Engineer: The target is an N-acetyltransferase domain-containing protein from Chitinophagaceae.

Target sequence: MNNLLETREGGALVVKVASQEEFDKIHQFNHETFADEIPQHEKREDGKLVDAFHEKNTYIVALEGEELVGMVCYNAIRPFSLDKKMDNLDSFLPPHHNLVEIRLFAVKKNKRKQGIAIAMLKHLIPSLVAKGYDLGVISASLKELELYHNIGAVPFGSLVGTKDVPYQPLYFHINNLKGAFKVEGK

Starting minibinder: SDEMRIYILFDKNGNVLMVVTNEIIAEFGMTEEEFLEAVKALAKGEKIDPETMEKLLKIIKKYKV

The predicted pose of the binder on its target:
């Protein structure tokens, strides 16, 4: 009889780099999030949305048992999604050596505000540092701007996307993030 | 690295209780499979081998949020 710890049924959530066996779940999550919830994309009959940059993406996923409950991805091979949404991306950016684009950052609606996003960032940031990236770009929803500002992200350029689903391009120095996301060694 | 795995335990209210990596689990003498099974057993109130419980409690004490 041990009541020292009251944990949720189902055991631990895992955050890891996705392998091929998670891709089907990624495409389903992508559809649920970016075609159904945030209607940026047309709905599909099979309920799956393969990202246009899938072959270049590295995905970090949060799994609760067999269920994918969050993801984020990154890609360093140009053209970026953002390159297709604006002209002269590089002219907006500070000096850097290795640029990476972060996309598809989401947590399932009913699982938000439970630390899953933070856990995925705790995997993502060291992974980017280990690969030698020093500057990241992301297109953030307007609801998230204060969060990104608080970690040191800098807005640039005009809004991208559509009037109904606008995004603000941001850059951030991967080695100089603020707050809970500060890189080690400080 | 691409081989890092982060495990998150939640309390019954959905708050984060603990965050650990596969490297931390190994440092305390457990495989990831043993860790996951021990966490599941503890969550269900099932009996846990005393040695395994001691390792799990040491991890929780050190890494509890």
């Amino acid at each position: 009889m041990n009541n020292l710890l009251e944990t949720r049924e189902g055991g631990a959530l895992v955050v890891k780099v996705a392998s091929q066996e998670e891709f089907d779940k990624i495409h389903q999550f992508n559809h649920e999030t970016f075609a159904d919830e945030i209607p940026q994309h047309e709905k599909r009959e099979d309920g799956k949305l393969v990202d246009a940059f899938h072959e270049k993406n590295t995905y970090i996923v949060a799994l609760e048992g067999e269920e994918l409950v969050g993801m984020v991805c990154y890609n360093a091979i140009r053209p970026f999604s953002l390159d297709k949404k604006m002209d002269n991306l590089d002219s907006f950016l500070p000096p850097h050596h290795n640029l990476v684009e972060i996309r598809l950052f989401a947590v399932k609606k009913n699982k938000r505000k439970q630390g899953i996003a933070i856990a995925m960032l705790k995997h993502l940031i060291p992974s980017l540092v280990a690969k030698g990236y020093d500057l990241g770009v992301i297109s953030a929803s307007l609801k998230e701007l204060e969060l990104y500002h608080n970690i040191g992200a800098v807005p640039f350029g005009s809004l991208v996307g559509t009037k109904d689903v606008p995004y603000q391009p941001l850059y951030f120095h991967i080695n100089n993030l603020k707050g809970a996301f500060k890189v080690e060694g400080k | 690295s691409d081989e890092m795995r982060i495990y998150i335990l939640f309390d019954k209210n959905g708050n984060v209780l603990m965050v650990v990596t596969n490297e931390i689990i190994a440092e305390f003498g457990m495989t990831e499979e043993e860790f996951l099974e021990a966490v599941k057993a503890l969550a269900k109130g099932e009996k846990i081998d005393p040695e395994t419980m001691e390792k799990l409690l040491k991890i929780i004490k050190k890494y509890k949020v």

Analyst: All structures and binding effects discussed here are computed, not measured.

Engineer: The first variant swaps binder Ile8 to His and Lys12 to Asn. Ile8 pairs backbones with target Leu13 and touches Leu13 and Ala119, while Lys12 grazes target Glu6 through Arg8. What happens?

Analyst: Predicted affinity falls sharply, and the binder cannot be reliably placed. Polar histidine probably suits that hydrophobic patch poorly, though either swap could be responsible.

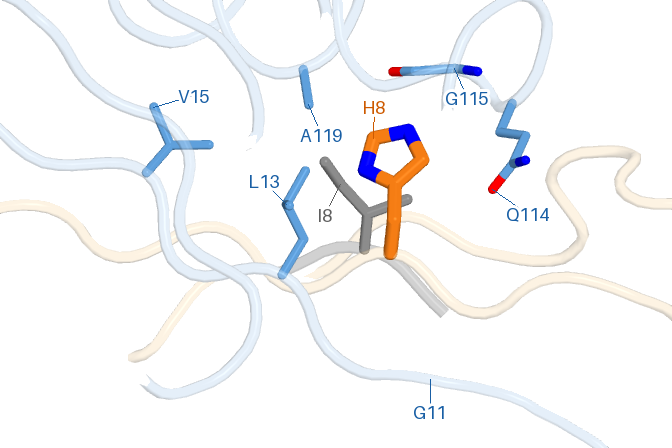
Binder Ile8 to His near target Leu13 and Ala119, with the old side chain gray, the new one orange and target residues blue. Only one of the repeated predictions is pictured each time, with dashes for its possible hydrogen bonds; the text follows the consensus of the predictions, so the two can differ.

Engineer: What about binder Lys12 to Arg with Lys40 to Tyr? Lys12 skims target Glu6 through Arg8, and Lys40 brushes target Gly10 and Gly11.

Analyst: Predicted binding is greatly reduced, with no dependable arrangement. Bulkier side chains may crowd this target loop, but the light original contacts explain little.

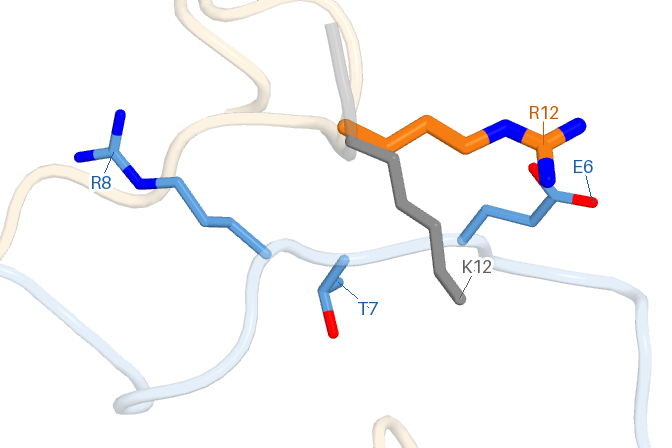
Binder Lys12 to Arg, overlaid on the earlier pose, near target Glu6, Thr7 and Arg8.

Engineer: And binder Asp2 to Arg with Phe10 to Leu? Asp2 touches target Val17 and forms a salt bridge with Lys131. Phe10 lies against target Arg8, Leu13 and Gln114.

Analyst: Predicted affinity decreases. Arg2 finds no stable partner, and Leu10 keeps only target Arg8, although binder Leu17 gains target Thr7. Charge reversal and the missing ring may both contribute.

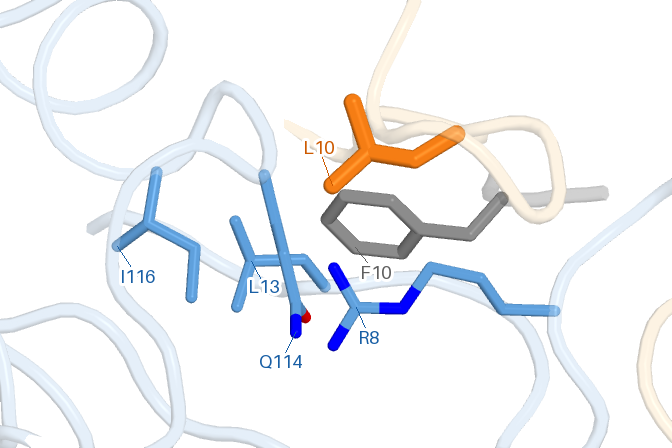
Binder Phe10 to Leu beside target Arg8, Leu13 and Gln114.

Engineer: Suppose binder Asp2 to Ile, at that same salt bridge, comes with Arg5 to Gln, where arginine lightly touches target Val15 and Lys16?

Analyst: That is expected to reduce affinity greatly, and the binder's placement becomes uncertain. Both swaps remove a charge, but their effects cannot be separated.

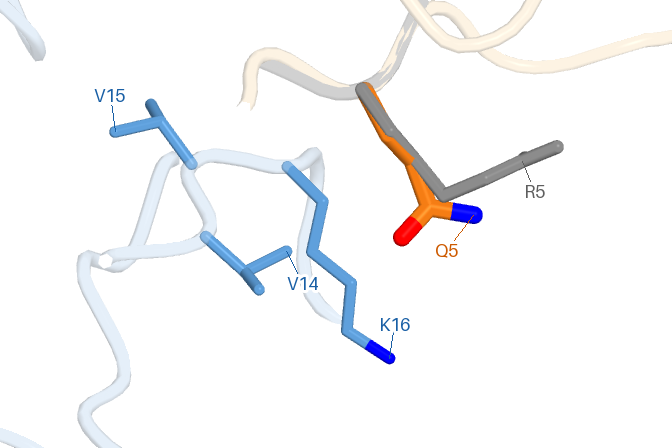
Binder Arg5 to Gln near target Val14, Val15 and Lys16.

Engineer: How about binder Asp2 to Trp and Met4 to Ser? Asp2 meets target Val17 and Lys131, while Met4 rests against target His123 and forms a backbone hydrogen bond to it.

Analyst: Predicted affinity falls steeply, leaving no trustworthy pose. Serine may be too small to cover target His123, and tryptophan may fit poorly.

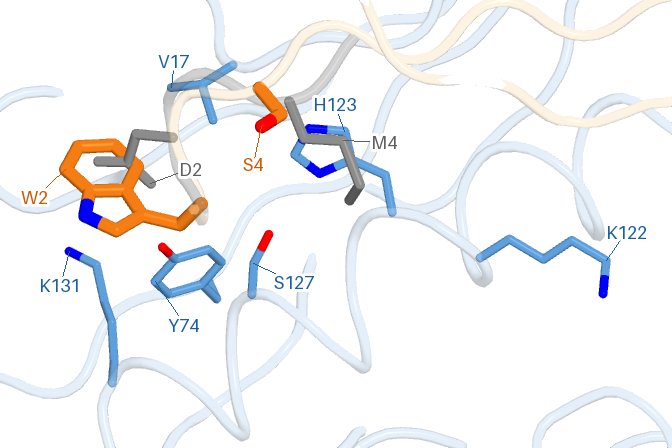
Binder Asp2 to Trp and Met4 to Ser near target Val17, His123 and Lys131.

Engineer: Next are binder Leu17 to Val and Ile60 to Ser. Leu17, in the second strand, touches target Leu5. Ile60, in the third helix, has no regular target partner.

Analyst: Predicted binding is essentially unchanged, so the starting design remains the current lead. Val17 meets target Leu4, Ser60 grazes target Asn2 and Leu4, and binder Lys12 settles against target Arg8. These small exchanges seem to balance.

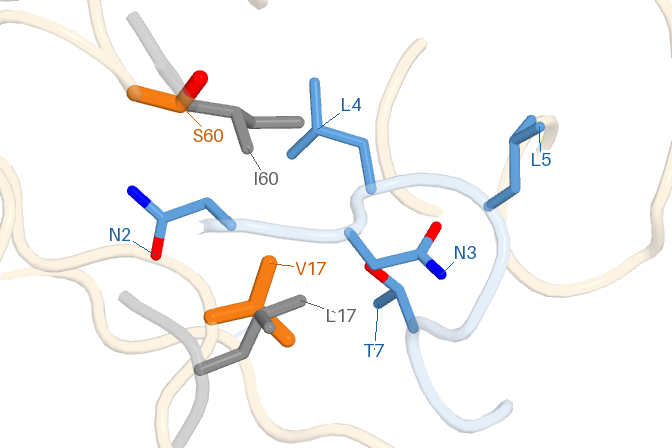
Binder Leu17 to Val and Ile60 to Ser near target Asn2, Leu4 and Leu5.

Engineer: What of binder Ile8 to Lys with Leu42 to Phe? Ile8 sits against target Leu13 and Ala119, and Leu42, in the second helix, against target Asn2 and Leu5.

Analyst: This variant is far inferior by the score and has no reliable placement. Like histidine, lysine probably mismatches the hydrophobic patch, though the larger Phe42 could also interfere.

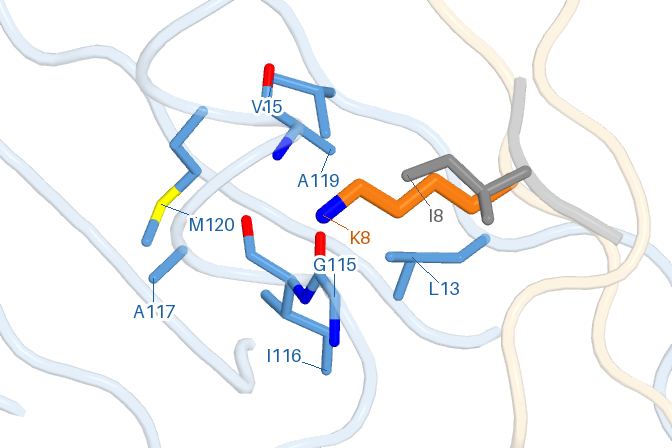
Binder Ile8 to Lys, overlaid on the earlier pose, near target Leu13, Val15 and Ala119.

Engineer: And binder Arg5 to Tyr with Leu42 to Lys? Arg5 brushes target Val15 and Lys16, while Leu42 contacts target Asn2 and Leu5.

Analyst: Predicted affinity decreases sharply, and the new contacts are uncertain. Putting a charge beside hydrophobic target Leu5 is one plausible cost.

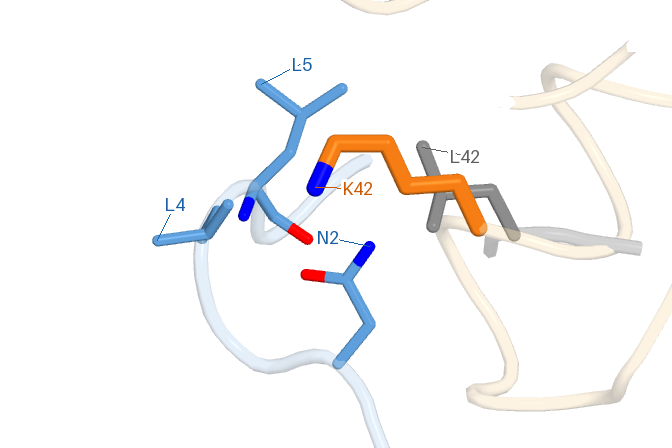
Binder Leu42 to Lys, overlaid on the earlier pose, near target Asn2, Leu4 and Leu5.

Engineer: Take binder Met4 to Leu and Leu17 to Asn, where the old residues touch target His123 and Leu5, respectively.

Analyst: Predicted affinity stays about level, and neither swap is kept. Both contacts survive, and new hydrogen bonds link binder Asn17, Phe10 and Lys64 to target Glu6, Thr7 and Leu4, respectively. Binder Asp2 loses its contacts, perhaps offsetting the gains. Leucine appears to be an adequate hydrophobic substitute for methionine.

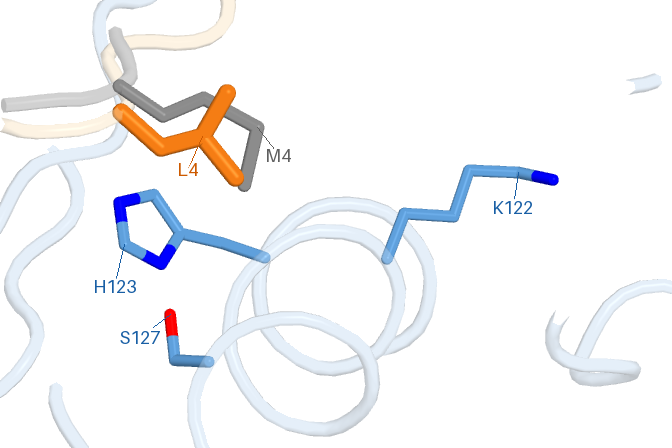
Binder Met4 to Leu near target Lys122, His123 and Ser127.

Engineer: What about binder Met18 to Val, in the second strand, and Thr52 to Leu, in the third helix? Neither old residue consistently touches the target.

Analyst: Predicted binding is improved, making this the current lead. The new residues also lack steady target contacts. Binder Phe10 gains a backbone bond with target Glu6, while binder Asp2 loses its contacts and Tyr7 loses target Ala12. Valine favors strands and leucine favors helices, so the pair may steady the fold.

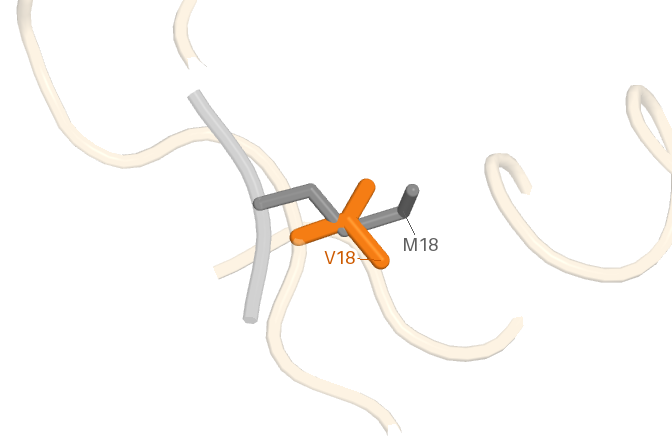
Binder Met18 to Val, with no target residue close enough to draw.

Engineer: On that lead, how do binder Arg5 to Ile and Phe10 to Leu fare? Arg5 now touches target Lys16, and Phe10 touches target Arg8 and Leu13.

Analyst: Predicted affinity falls heavily. Ile5 keeps target Lys16, but Leu10 loses target Leu13, and its backbone bond moves from target Glu6 to Arg8. Other contacts rearrange too. Leucine again seems a poor replacement for the broad ring.

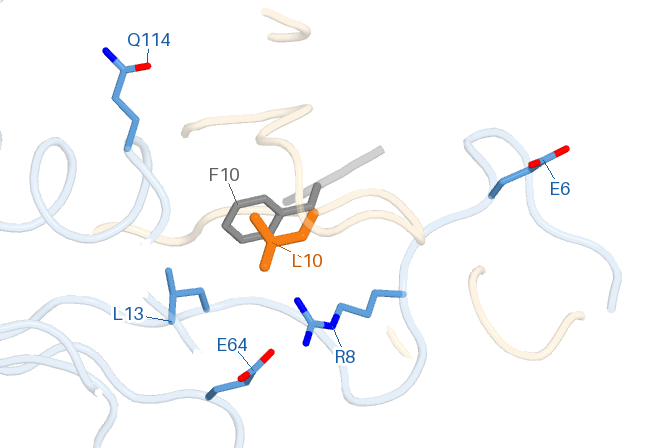
Binder Phe10 to Leu near target Glu6, Arg8 and Leu13.

Engineer: And binder Ile6 to Val with Leu9 to His? Ile6 pairs backbones with target Val15 and touches Lys122 and His123. Leu9 contacts target Leu5 and Ala12.

Analyst: The pair is expected to reduce affinity severely, and no convincing pose emerges. Shortening one side chain and making another polar may weaken the first strand's hydrophobic fit.

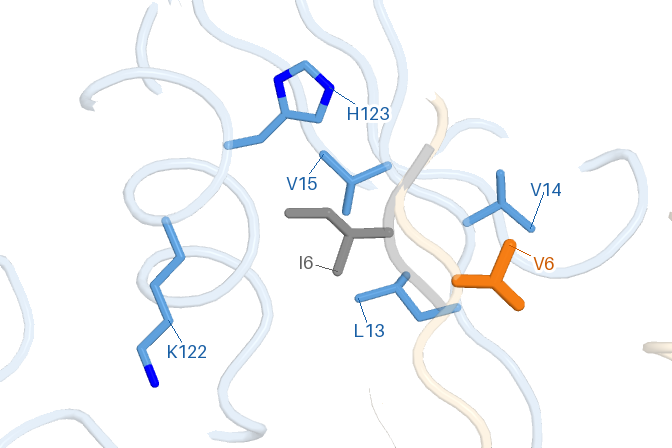
Binder Ile6 to Val near target Val15, Lys122 and His123.

Engineer: What about binder Phe10 to Tyr with Asn13 to Asp? Phe10 lies against target Arg8 and Leu13, while Asn13, in a loop, has no lasting target contact.

Analyst: Predicted affinity rises greatly, and this becomes the current lead. Tyr10 keeps target Glu6 and Arg8, trades Leu13 for Gln114, and hydrogen-bonds to the Gln114 backbone. Binder Ala43 also gains target Leu5. The added hydroxyl probably anchors the ring, though Asp13, still without a target partner, could help indirectly.

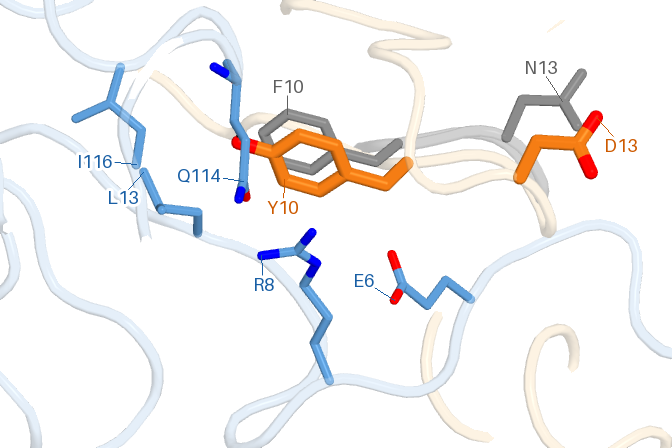
Binder Phe10 to Tyr and Asn13 to Asp, with target Glu6, Arg8 and Gln114.

Engineer: Then binder Tyr10 to Phe with Leu42 to Lys? Tyr10 bonds to target Gln114, and Leu42 rests on target Leu5.

Analyst: By the score, it is far inferior. The binder shifts, Phe10 loses target Gln114, and binder Lys12 loses target Asn3 and Leu4. Lys42 hydrogen-bonds to the backbone of target Leu5, apparently too little to replace the lost hydroxyl and hydrophobic contact.

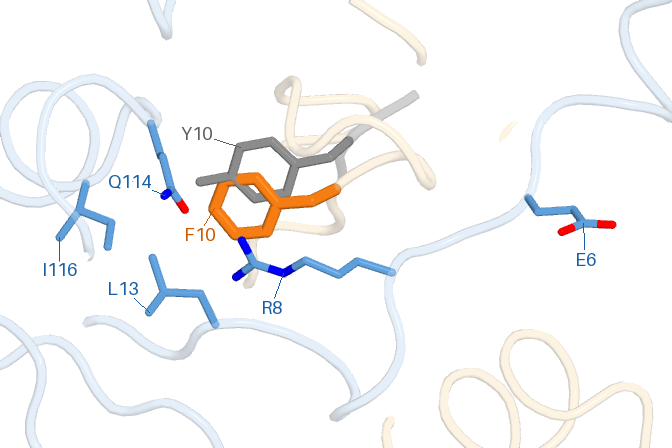
Binder Tyr10 to Phe near target Arg8, Leu13 and Gln114.

Engineer: What if binder Tyr10 to Phe comes instead with Met4 to Lys, where methionine covers target His123?

Analyst: Predicted binding is again greatly reduced. Lys4 keeps only the backbone bond to target His123, Phe10 loses target Gln114, and binder Lys12 and Leu17 lose links to target Leu4. Both reversions suggest the hydroxyl matters, although neither isolates it.

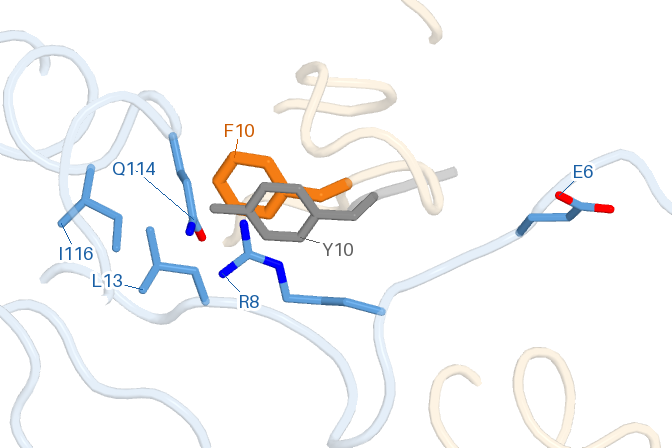
Binder Tyr10 to Phe beside target Glu6, Arg8 and Gln114.

Engineer: How about binder Met30 to Leu and Ile48 to Phe? Both sit in loops without steady target contact.

Analyst: Predicted affinity increases, and both swaps are kept. Neither new residue engages the target, so the contacts do not explain the gain.

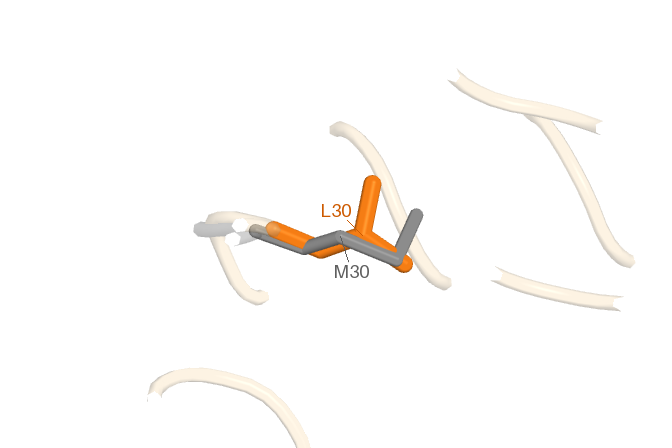
Binder Met30 to Leu, with no target residue near enough to show.

Engineer: Which design comes out best overall?

Analyst: That last variant, with predicted binding far better than the start. It carries Phe10 to Tyr, Asn13 to Asp, Met18 to Val, Met30 to Leu, Ile48 to Phe and Thr52 to Leu.

Final sequence: SDEMRIYILYDKDGNVLVVVTNEIIAEFGLTEEEFLEAVKALAKGEKFDPELMEKLLKIIKKYKV

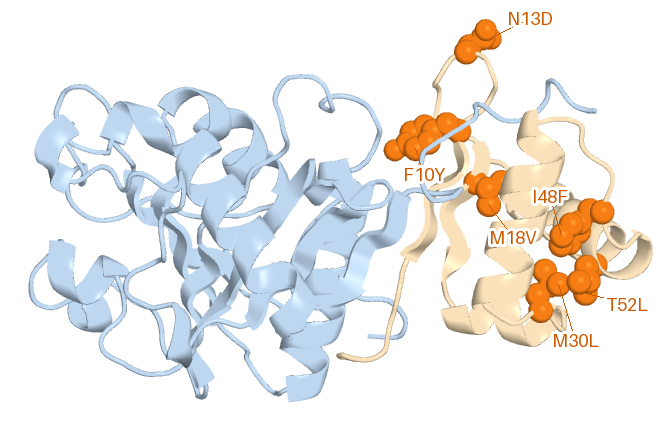
The final complex, with the target pale blue, the binder pale orange and side chains that differ from the start as orange spheres.

Engineer: So what does this target want from a binder?

Analyst: The predictions favor backbone pairing of binder Ile6, Ile8, Tyr10 and Lys12 with target Val15, Leu13, Glu6 and Leu4, respectively. They favor hydrophobic side chains at binder positions 6, 8 and 9, and tyrosine at 10, with its ring against target Arg8 and a hydrogen bond to target Gln114. Methionine or leucine at binder position 4 suits target His123, and leucine at 42 suits target Leu5. The binder's Asp2 salt bridge appears in the final model, but an earlier lead improves without it. Binder position 17 seems tolerant, and swaps away from the interface can help.

Because the swaps come in pairs, each preference is an inference. The predictions argue against polar or charged residues at binder positions 8, 9 and 42, serine or lysine at 4, and losing the ring or hydroxyl at 10.